# Design review: a nanobody against a DUF3768 domain-containing protein

The target, from Alphaproteobacteria: MDEDSVTKIRQLNDHARCNFADCQIVLTRAVQKLENLDCLFTQIQQFDVFTQANDPYGEHDFGSLRFAGETIFWKIDYYDLDRRNHSPDPSDPNVTARVLTIMLGEEY

The starting nanobody: EVQLVESGGGLVQPGGSLRLSCTTSTSGGIIKKQGWYRQAPGKQRELVASINDGGKAHYADSMKGRFTISRDNARNTVFLEMNNLTTEDTAVYYCNALVRSRSGLLTLYWGQGTQVTVSS

Backbone model:
Amino acid sequence: MDEDSVTKIRQLNDHARCNFADCQIVLTRAVQKLENLDCLFTQIQQFDVFTQANDPYGEHDFGSLRFAGETIFWKIDYYDLDRRNHSPDPSDPNVTARVLTIMLGEEY
Amino acid sequence: EVQLVESGGGLVQPGGSLRLSCTTSTSGGIIKKQGWYRQAPGKQRELVASINDGGKAHYADSMKGRFTISRDNARNTVFLEMNNLTTEDTAVYYCNALVRSRSGLLTLYWGQGTQVTVSS
Repeated sequence: MDEDSVTKIRQLNDHARCNFADCQIVLTRAVQKLENLDCLFTQIQQFDVFTQANDPYGEHDFGSLRFAGETIFWKIDYYDLDRRNHSPDPSDPNVTARVLTIMLGEEY
Repeated sequence: EVQLVESGGGLVQPGGSLRLSCTTSTSGGIIKKQGWYRQAPGKQRELVASINDGGKAHYADSMKGRFTISRDNARNTVFLEMNNLTTEDTAVYYCNALVRSRSGLLTLYWGQGTQVTVSS
């Protein structure tokens, strides 16, 4: 994958996470039981701790944070428009359905 | 299928007030939370207020107590009372809802948005 494609993927992922837009946002049953979900959403929108260790490809598609005594993971997955297979080109939003899932670290 | 319909936007003078409403319909899903976000030109979409199925409200710190969210449980309708509006409140206002499907997934749904313009 060339750097232009990675840059496009990162920009699309940042847009999706920071705005909760142009993607399907899904919470697991465990996460839906937490109190103060608006605070959790704000922390995910503001997440900026990307390192070589946790984001080695620079896509900004995964993060981990502490919330309410729990470890929370958020992850963006790239599907084709039918959501049956991987996207043929995650840098192209016309062929990609993004799903942002919010889960407990233990559910990963 | 989940559908959200907003209304109540429009043009208002500074210092004025508006009341937004949003009705959520589901096909057997359970609404766990409803709320309002806004997006001003050139800005990211930001939380304004939310209210859960037990009636507990939450507000973004920047609303400064000028906005009030309320809910009519019988109609799945959420309202945003906006008072003492300024030009900085000009934005598209989006309602949203967190809906738990029969499969147990909780998904965030958005309305199409309603424009609020505060101008002399």

The site centers on a target strand, Gln24 to Leu27, which pairs with the binder's CDR3 backbone at Leu106 and Leu108. Nearby, target Phe20 and Phe41 offer hydrophobic surface, and target Asn19 meets the nanobody framework. On a helix, target Asp38 forms a salt bridge with binder Lys33 and a hydrogen bond with binder Ser50.

Numbering is sequential along each chain, without an antibody scheme. All structures and effects here come from computational prediction of the interface, not from measurement.

## 1. Thr107 to Val

Mutating Thr107 to Val in CDR3 is predicted to strengthen binding. Both residues rest against target Gln24, but valine replaces a hydroxyl with a methyl, which may suit this paired strand. Elsewhere, binder Gln39 gains a hydrogen bond to target Asn19, while binder Leu108 leaves target Phe20. This candidate becomes the template, the design on which further mutations are made.

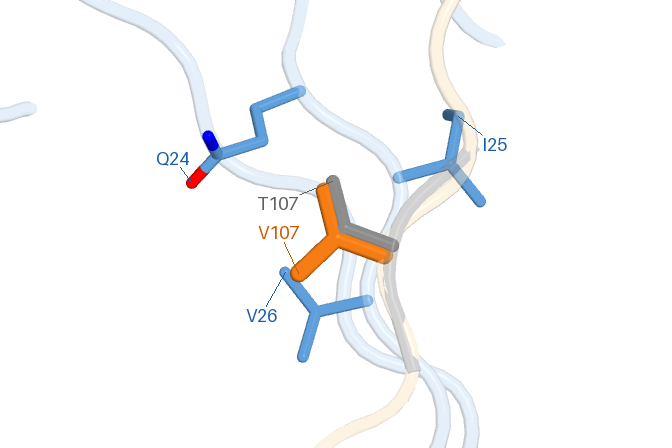
Thr107 to Val, with the old side chain gray, the new one orange, and target Gln24, Ile25 and Val26 blue. Only one of the repeated predictions is pictured each time, with dashes for its possible hydrogen bonds; only those that persist from model to model count as bonds in the text.

## 2. Arg100 to Tyr and Leu106 to Arg

Together, Arg100 to Tyr and Leu106 to Arg in CDR3 are predicted to weaken binding greatly. Arg100 lies near target Arg29, whereas Tyr100 finds no steady partner. Arg106 keeps the backbone pairing with target Leu27 but brings its own positive charge against Arg29. Repulsion is plausible, though neither mutation is isolated.

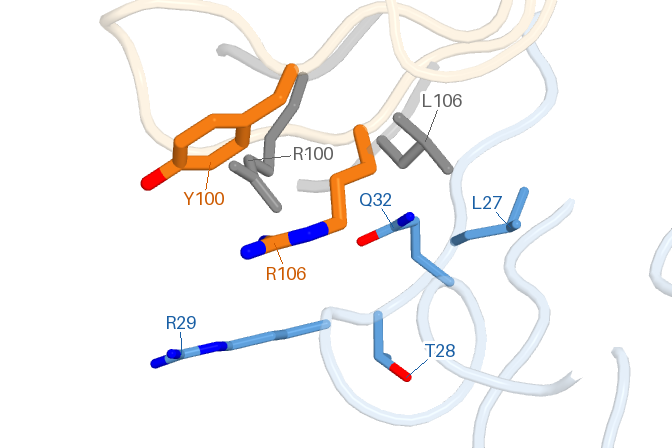
Arg100 to Tyr and Leu106 to Arg, with target Leu27, Arg29 and Gln32.

## 3. Ser50 to Lys

Ser50 to Lys in CDR2 is predicted to destabilize the complex severely. Serine donates a hydrogen bond to target Asp38, and although lysine offers a complementary charge, it may be too long for the space. The modelled arrangement is too uncertain to confirm this.

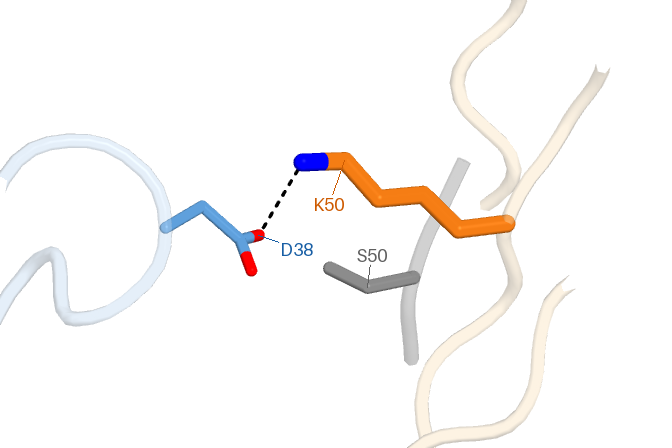
Ser50 to Lys beside target Asp38.

## 4. Lys33 to Arg and Leu108 to Pro

Much weaker binding is predicted for Lys33 to Arg in CDR1 with Leu108 to Pro in CDR3. No reliable pose emerges. Proline lacks an amide hydrogen and could disrupt the backbone pairing with target Ile25, while arginine keeps the charge facing target Asp38 but changes its geometry.

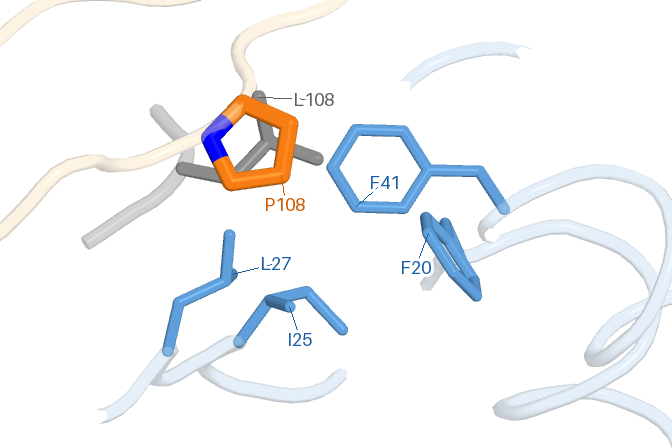
Leu108 to Pro, with target Phe20, Ile25, Leu27 and Phe41.

## 5. Gln34 to Met

Gln34 to Met in CDR1 leaves predicted binding essentially unchanged. Neither side chain makes a lasting contact with the target, which probably explains the indifference. The template keeps glutamine.

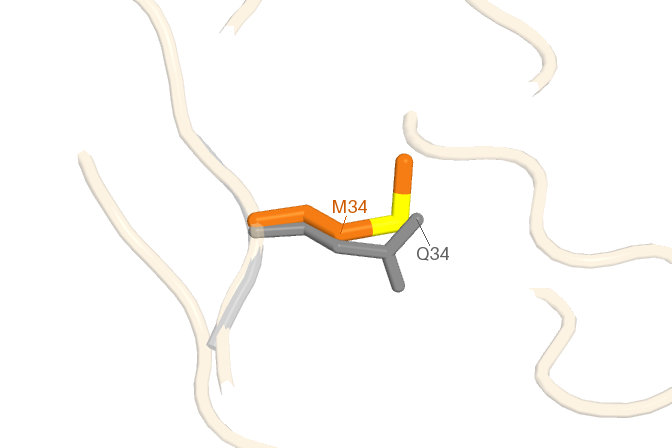
Gln34 to Met, with no target residue near enough to draw.

## 6. Leu108 to Glu

Changing Leu108 to Glu is predicted to weaken binding sharply. Leucine both pairs with the backbone of target Ile25 and leans against that residue. The candidate cannot be placed with confidence, but burying a carboxylate in these hydrophobic surroundings is likely to be costly.

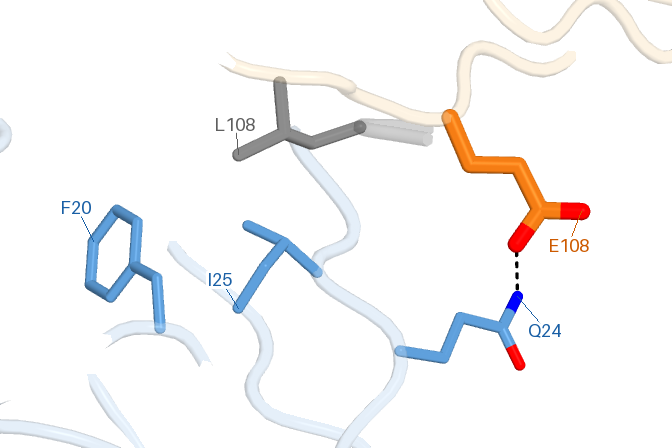
Leu108 to Glu near target Phe20, Gln24 and Ile25.

## 7. Leu106 to Val and Val107 to Gly

Leu106 to Val with Val107 to Gly is predicted to destabilize the complex substantially. Val106 retains the contacts with target Leu27 and Gln32, but Gly107 only grazes target Gln24 through Val26. The hydrogen bond from binder Gly104 to Gln32 also disappears. Less buried surface and a more flexible strand may both contribute.

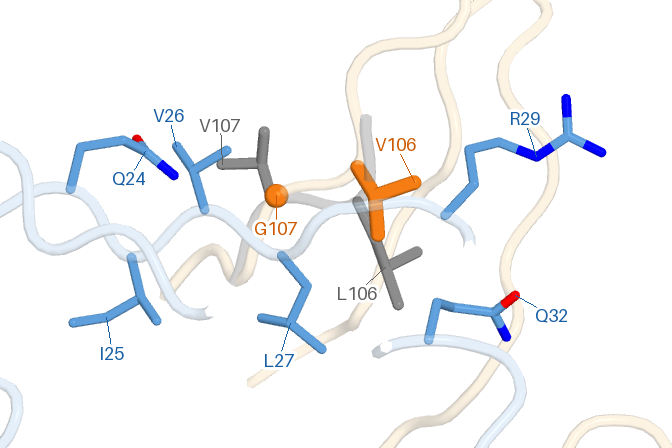
Leu106 to Val and Val107 to Gly, with target Gln24 through Leu27, Arg29 and Gln32.

## 8. Leu98 to Thr

On its own, Leu98 to Thr in CDR3 is predicted to weaken binding greatly. Leucine reaches target Phe41, whereas the shorter, more polar threonine has no steady target contact. Binder Leu108 now touches Phe41, apparently without making up for the lost hydrophobic packing.

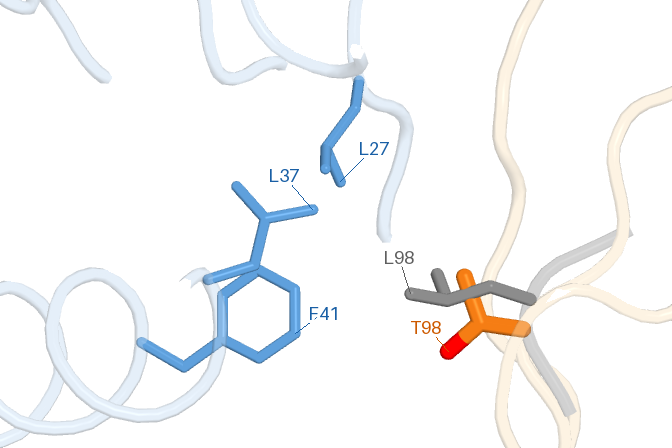
Leu98 to Thr, with target Leu27, Leu37 and Phe41.

## 9. His58 to Trp and Leu108 to Ala

A less stable complex is predicted for His58 to Trp in CDR2 with Leu108 to Ala. Histidine sits against target Asp38, while tryptophan merely brushes it and target Asn36. Ala108 preserves the contacts with target Ile25, but binder Trp110 loses its hydrogen bond to the backbone of target Phe20. Either mutation could be responsible.

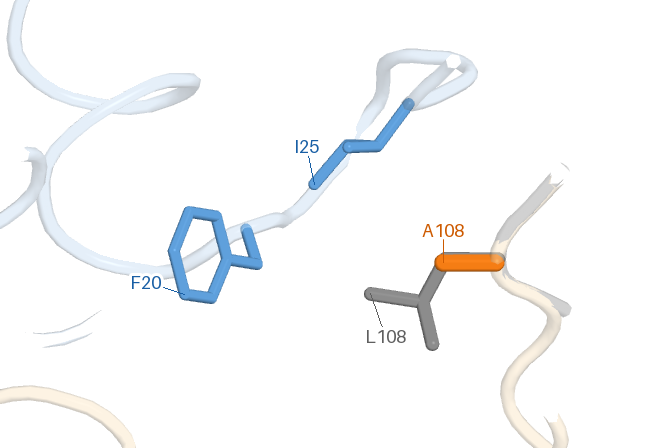
Leu108 to Ala beside target Phe20 and Ile25.

## 10. Gly104 to Asp and Leu105 to Trp

Predicted binding stays about level with Gly104 to Asp and Leu105 to Trp in CDR3. Position 104 trades a backbone hydrogen bond to target Gln32 for a salt bridge with target Arg29. Trp105 extends beyond target Val26 to Leu27, Thr28 and Thr101. The contacts do not explain the lack of gain, and neither mutation is kept.

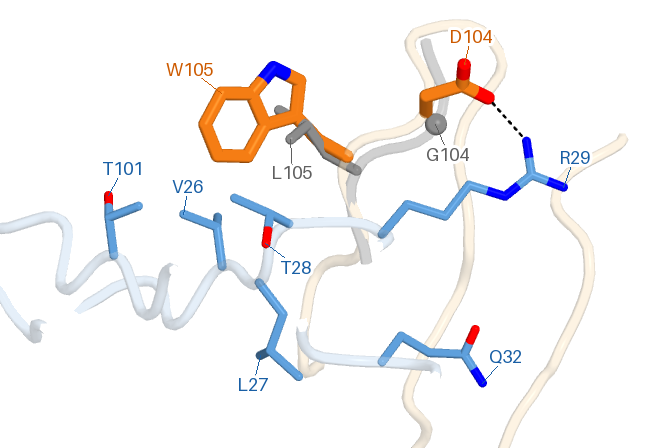
Gly104 to Asp and Leu105 to Trp, with target Val26 through Arg29, Gln32 and Thr101.

## 11. Ser50 to Phe

Mutating Ser50 to Phe is predicted to weaken binding drastically, and the pose is unreliable. Phenylalanine cannot replace serine's hydrogen bond to target Asp38. Taken with the lysine result, this suggests that there is little room here for a large side chain.

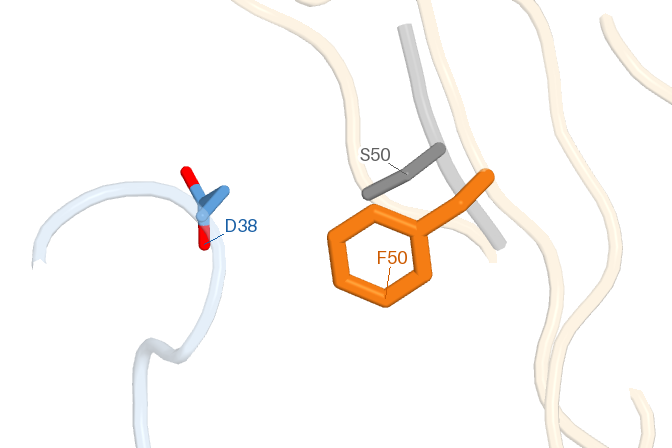
Ser50 to Phe next to target Asp38.

## 12. Leu98 to Val and Leu108 to Trp

Combining Leu98 to Val with Leu108 to Trp is predicted to destabilize the complex severely. The template's leucines contact target Phe41 and Ile25, respectively. Valine may fall short and tryptophan may crowd the strand, but there is no trustworthy pose to check either idea against.

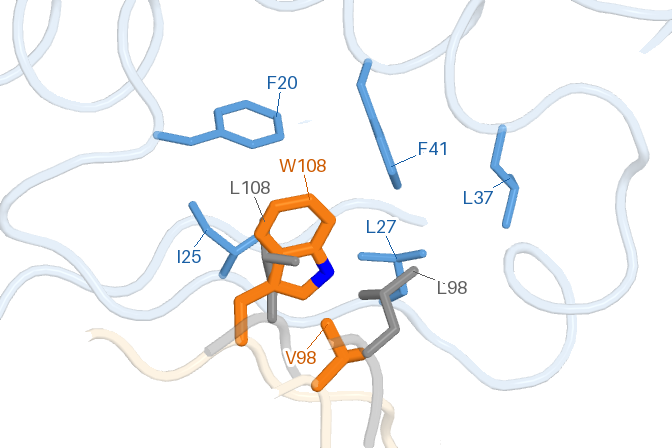
Leu98 to Val and Leu108 to Trp among target Phe20, Ile25, Leu27, Leu37 and Phe41.

## 13. Lys33 to Glu and Leu106 to Asn

With Lys33 to Glu and Leu106 to Asn, binding is predicted to be far weaker. The binder's placement is uncertain. Glutamate would turn the salt bridge with target Asp38 into a meeting of like charges, and asparagine would offer target Leu27 less hydrophobic surface.

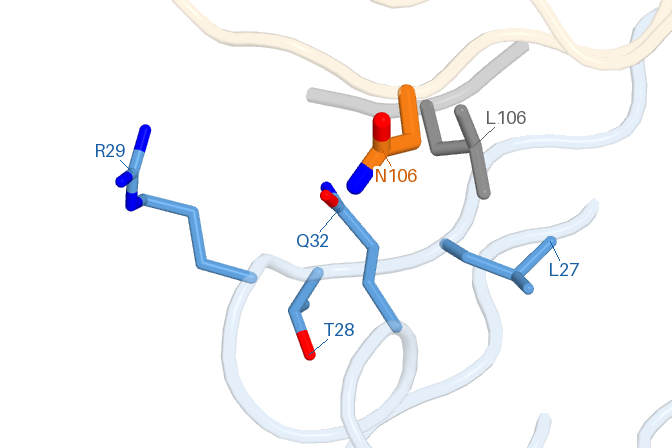
Leu106 to Asn, laid onto the template's pose, with target Leu27, Arg29 and Gln32.

## 14. Ser103 to Asn and Leu106 to Trp

Ser103 to Asn with Leu106 to Trp, both in CDR3, is predicted to stabilize the complex. Position 103 has no steady target contact before or after. Trp106 keeps the backbone pairing and presents a broader surface to target Leu27 and Gln32, making it the likelier contributor, although it is not tested alone.

Elsewhere, binder Tyr37 gains a hydrogen bond to target Asp38, Leu108 regains target Phe20, and Leu98 shifts from target Phe41 to Leu27. Binder His58 and Gly104 lose their respective contacts with Asp38 and Gln32. Both mutations join Val107 in the template.

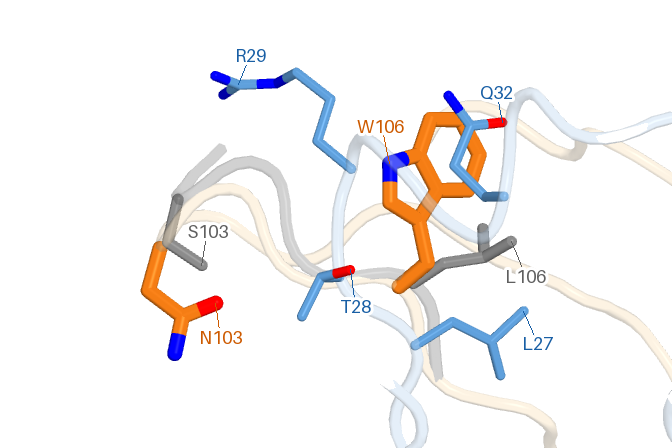
Ser103 to Asn and Leu106 to Trp, with target Leu27, Thr28, Arg29 and Gln32.

## 15. Trp106 to Asn

Trp106 to Asn is predicted to weaken binding relative to the new template. Asparagine still contacts target Leu27 and Gln32, and even adds a hydrogen bond to the Leu27 backbone. Tryptophan's broad, largely nonpolar surface appears to be worth more than that bond.

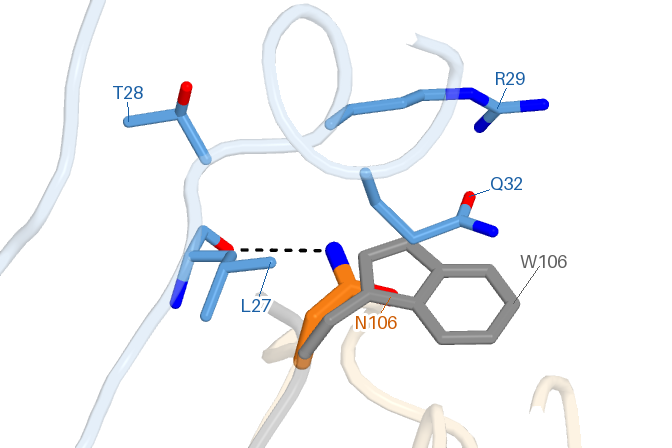
Trp106 to Asn near target Leu27, Thr28, Arg29 and Gln32.

## 16. Leu108 to Phe

Changing Leu108 to Phe is predicted to destabilize the complex. Phenylalanine keeps the contacts with target Phe20 and Ile25 and also reaches Phe41, but binder Tyr37 loses its hydrogen bond to target Asp38. The larger ring may nudge the neighboring interface out of position, so its extra contact need not mean a better fit.

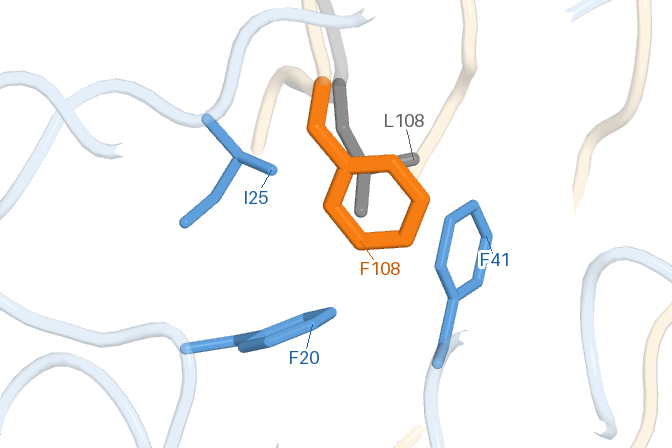
Leu108 to Phe among target Phe20, Ile25 and Phe41.

## The resulting design

Candidate 14 is the best overall, carrying Ser103 to Asn, Leu106 to Trp and Thr107 to Val. It is predicted to bind far more strongly than the starting nanobody, with a confidently modelled interface.

Its sequence: EVQLVESGGGLVQPGGSLRLSCTTSTSGGIIKKQGWYRQAPGKQRELVASINDGGKAHYADSMKGRFTISRDNARNTVFLEMNNLTTEDTAVYYCNALVRSRNGLWVLYWGQGTQVTVSS

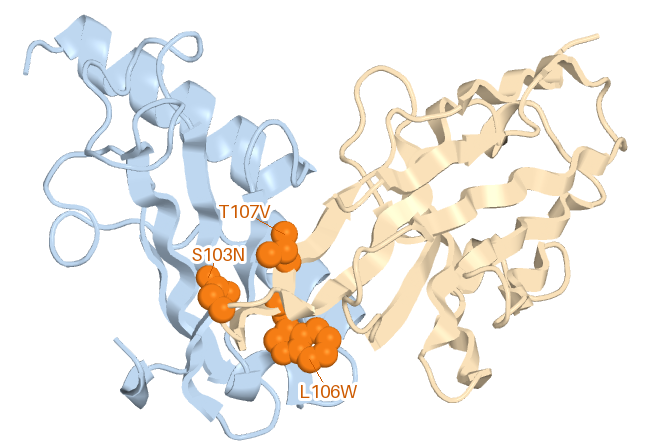
The final complex, with the target pale blue, the binder pale orange and side chains that differ from the start as orange spheres.

## What this target wants from a binder

The predictions favor a CDR3 strand that pairs with target Ile25 and Leu27 and carries well-fitted hydrophobic side chains. That means a broad tryptophan at binder position 106, valine at 107 and leucine at 108, where both a charge and an aromatic ring fare worse. Position 98 appears to need leucine's nonpolar reach toward target Leu27 or Phe41.

Around target Asp38, the favored arrangement is a positive Lys33, a small hydrogen-bonding Ser50 and the hydroxyl of Tyr37. Framework residues Gln39, Arg45 and Trp110 complete the interface at target Asn19 and Phe20, though no candidate varies them.

The predictions argue against bulk at binder position 50 and a short polar residue at 98. Less directly, paired mutations warn against proline or glycine in the paired strand, negative charge at 33 and positive charge at 106. Added contacts alone are a poor guide to predicted binding at this site.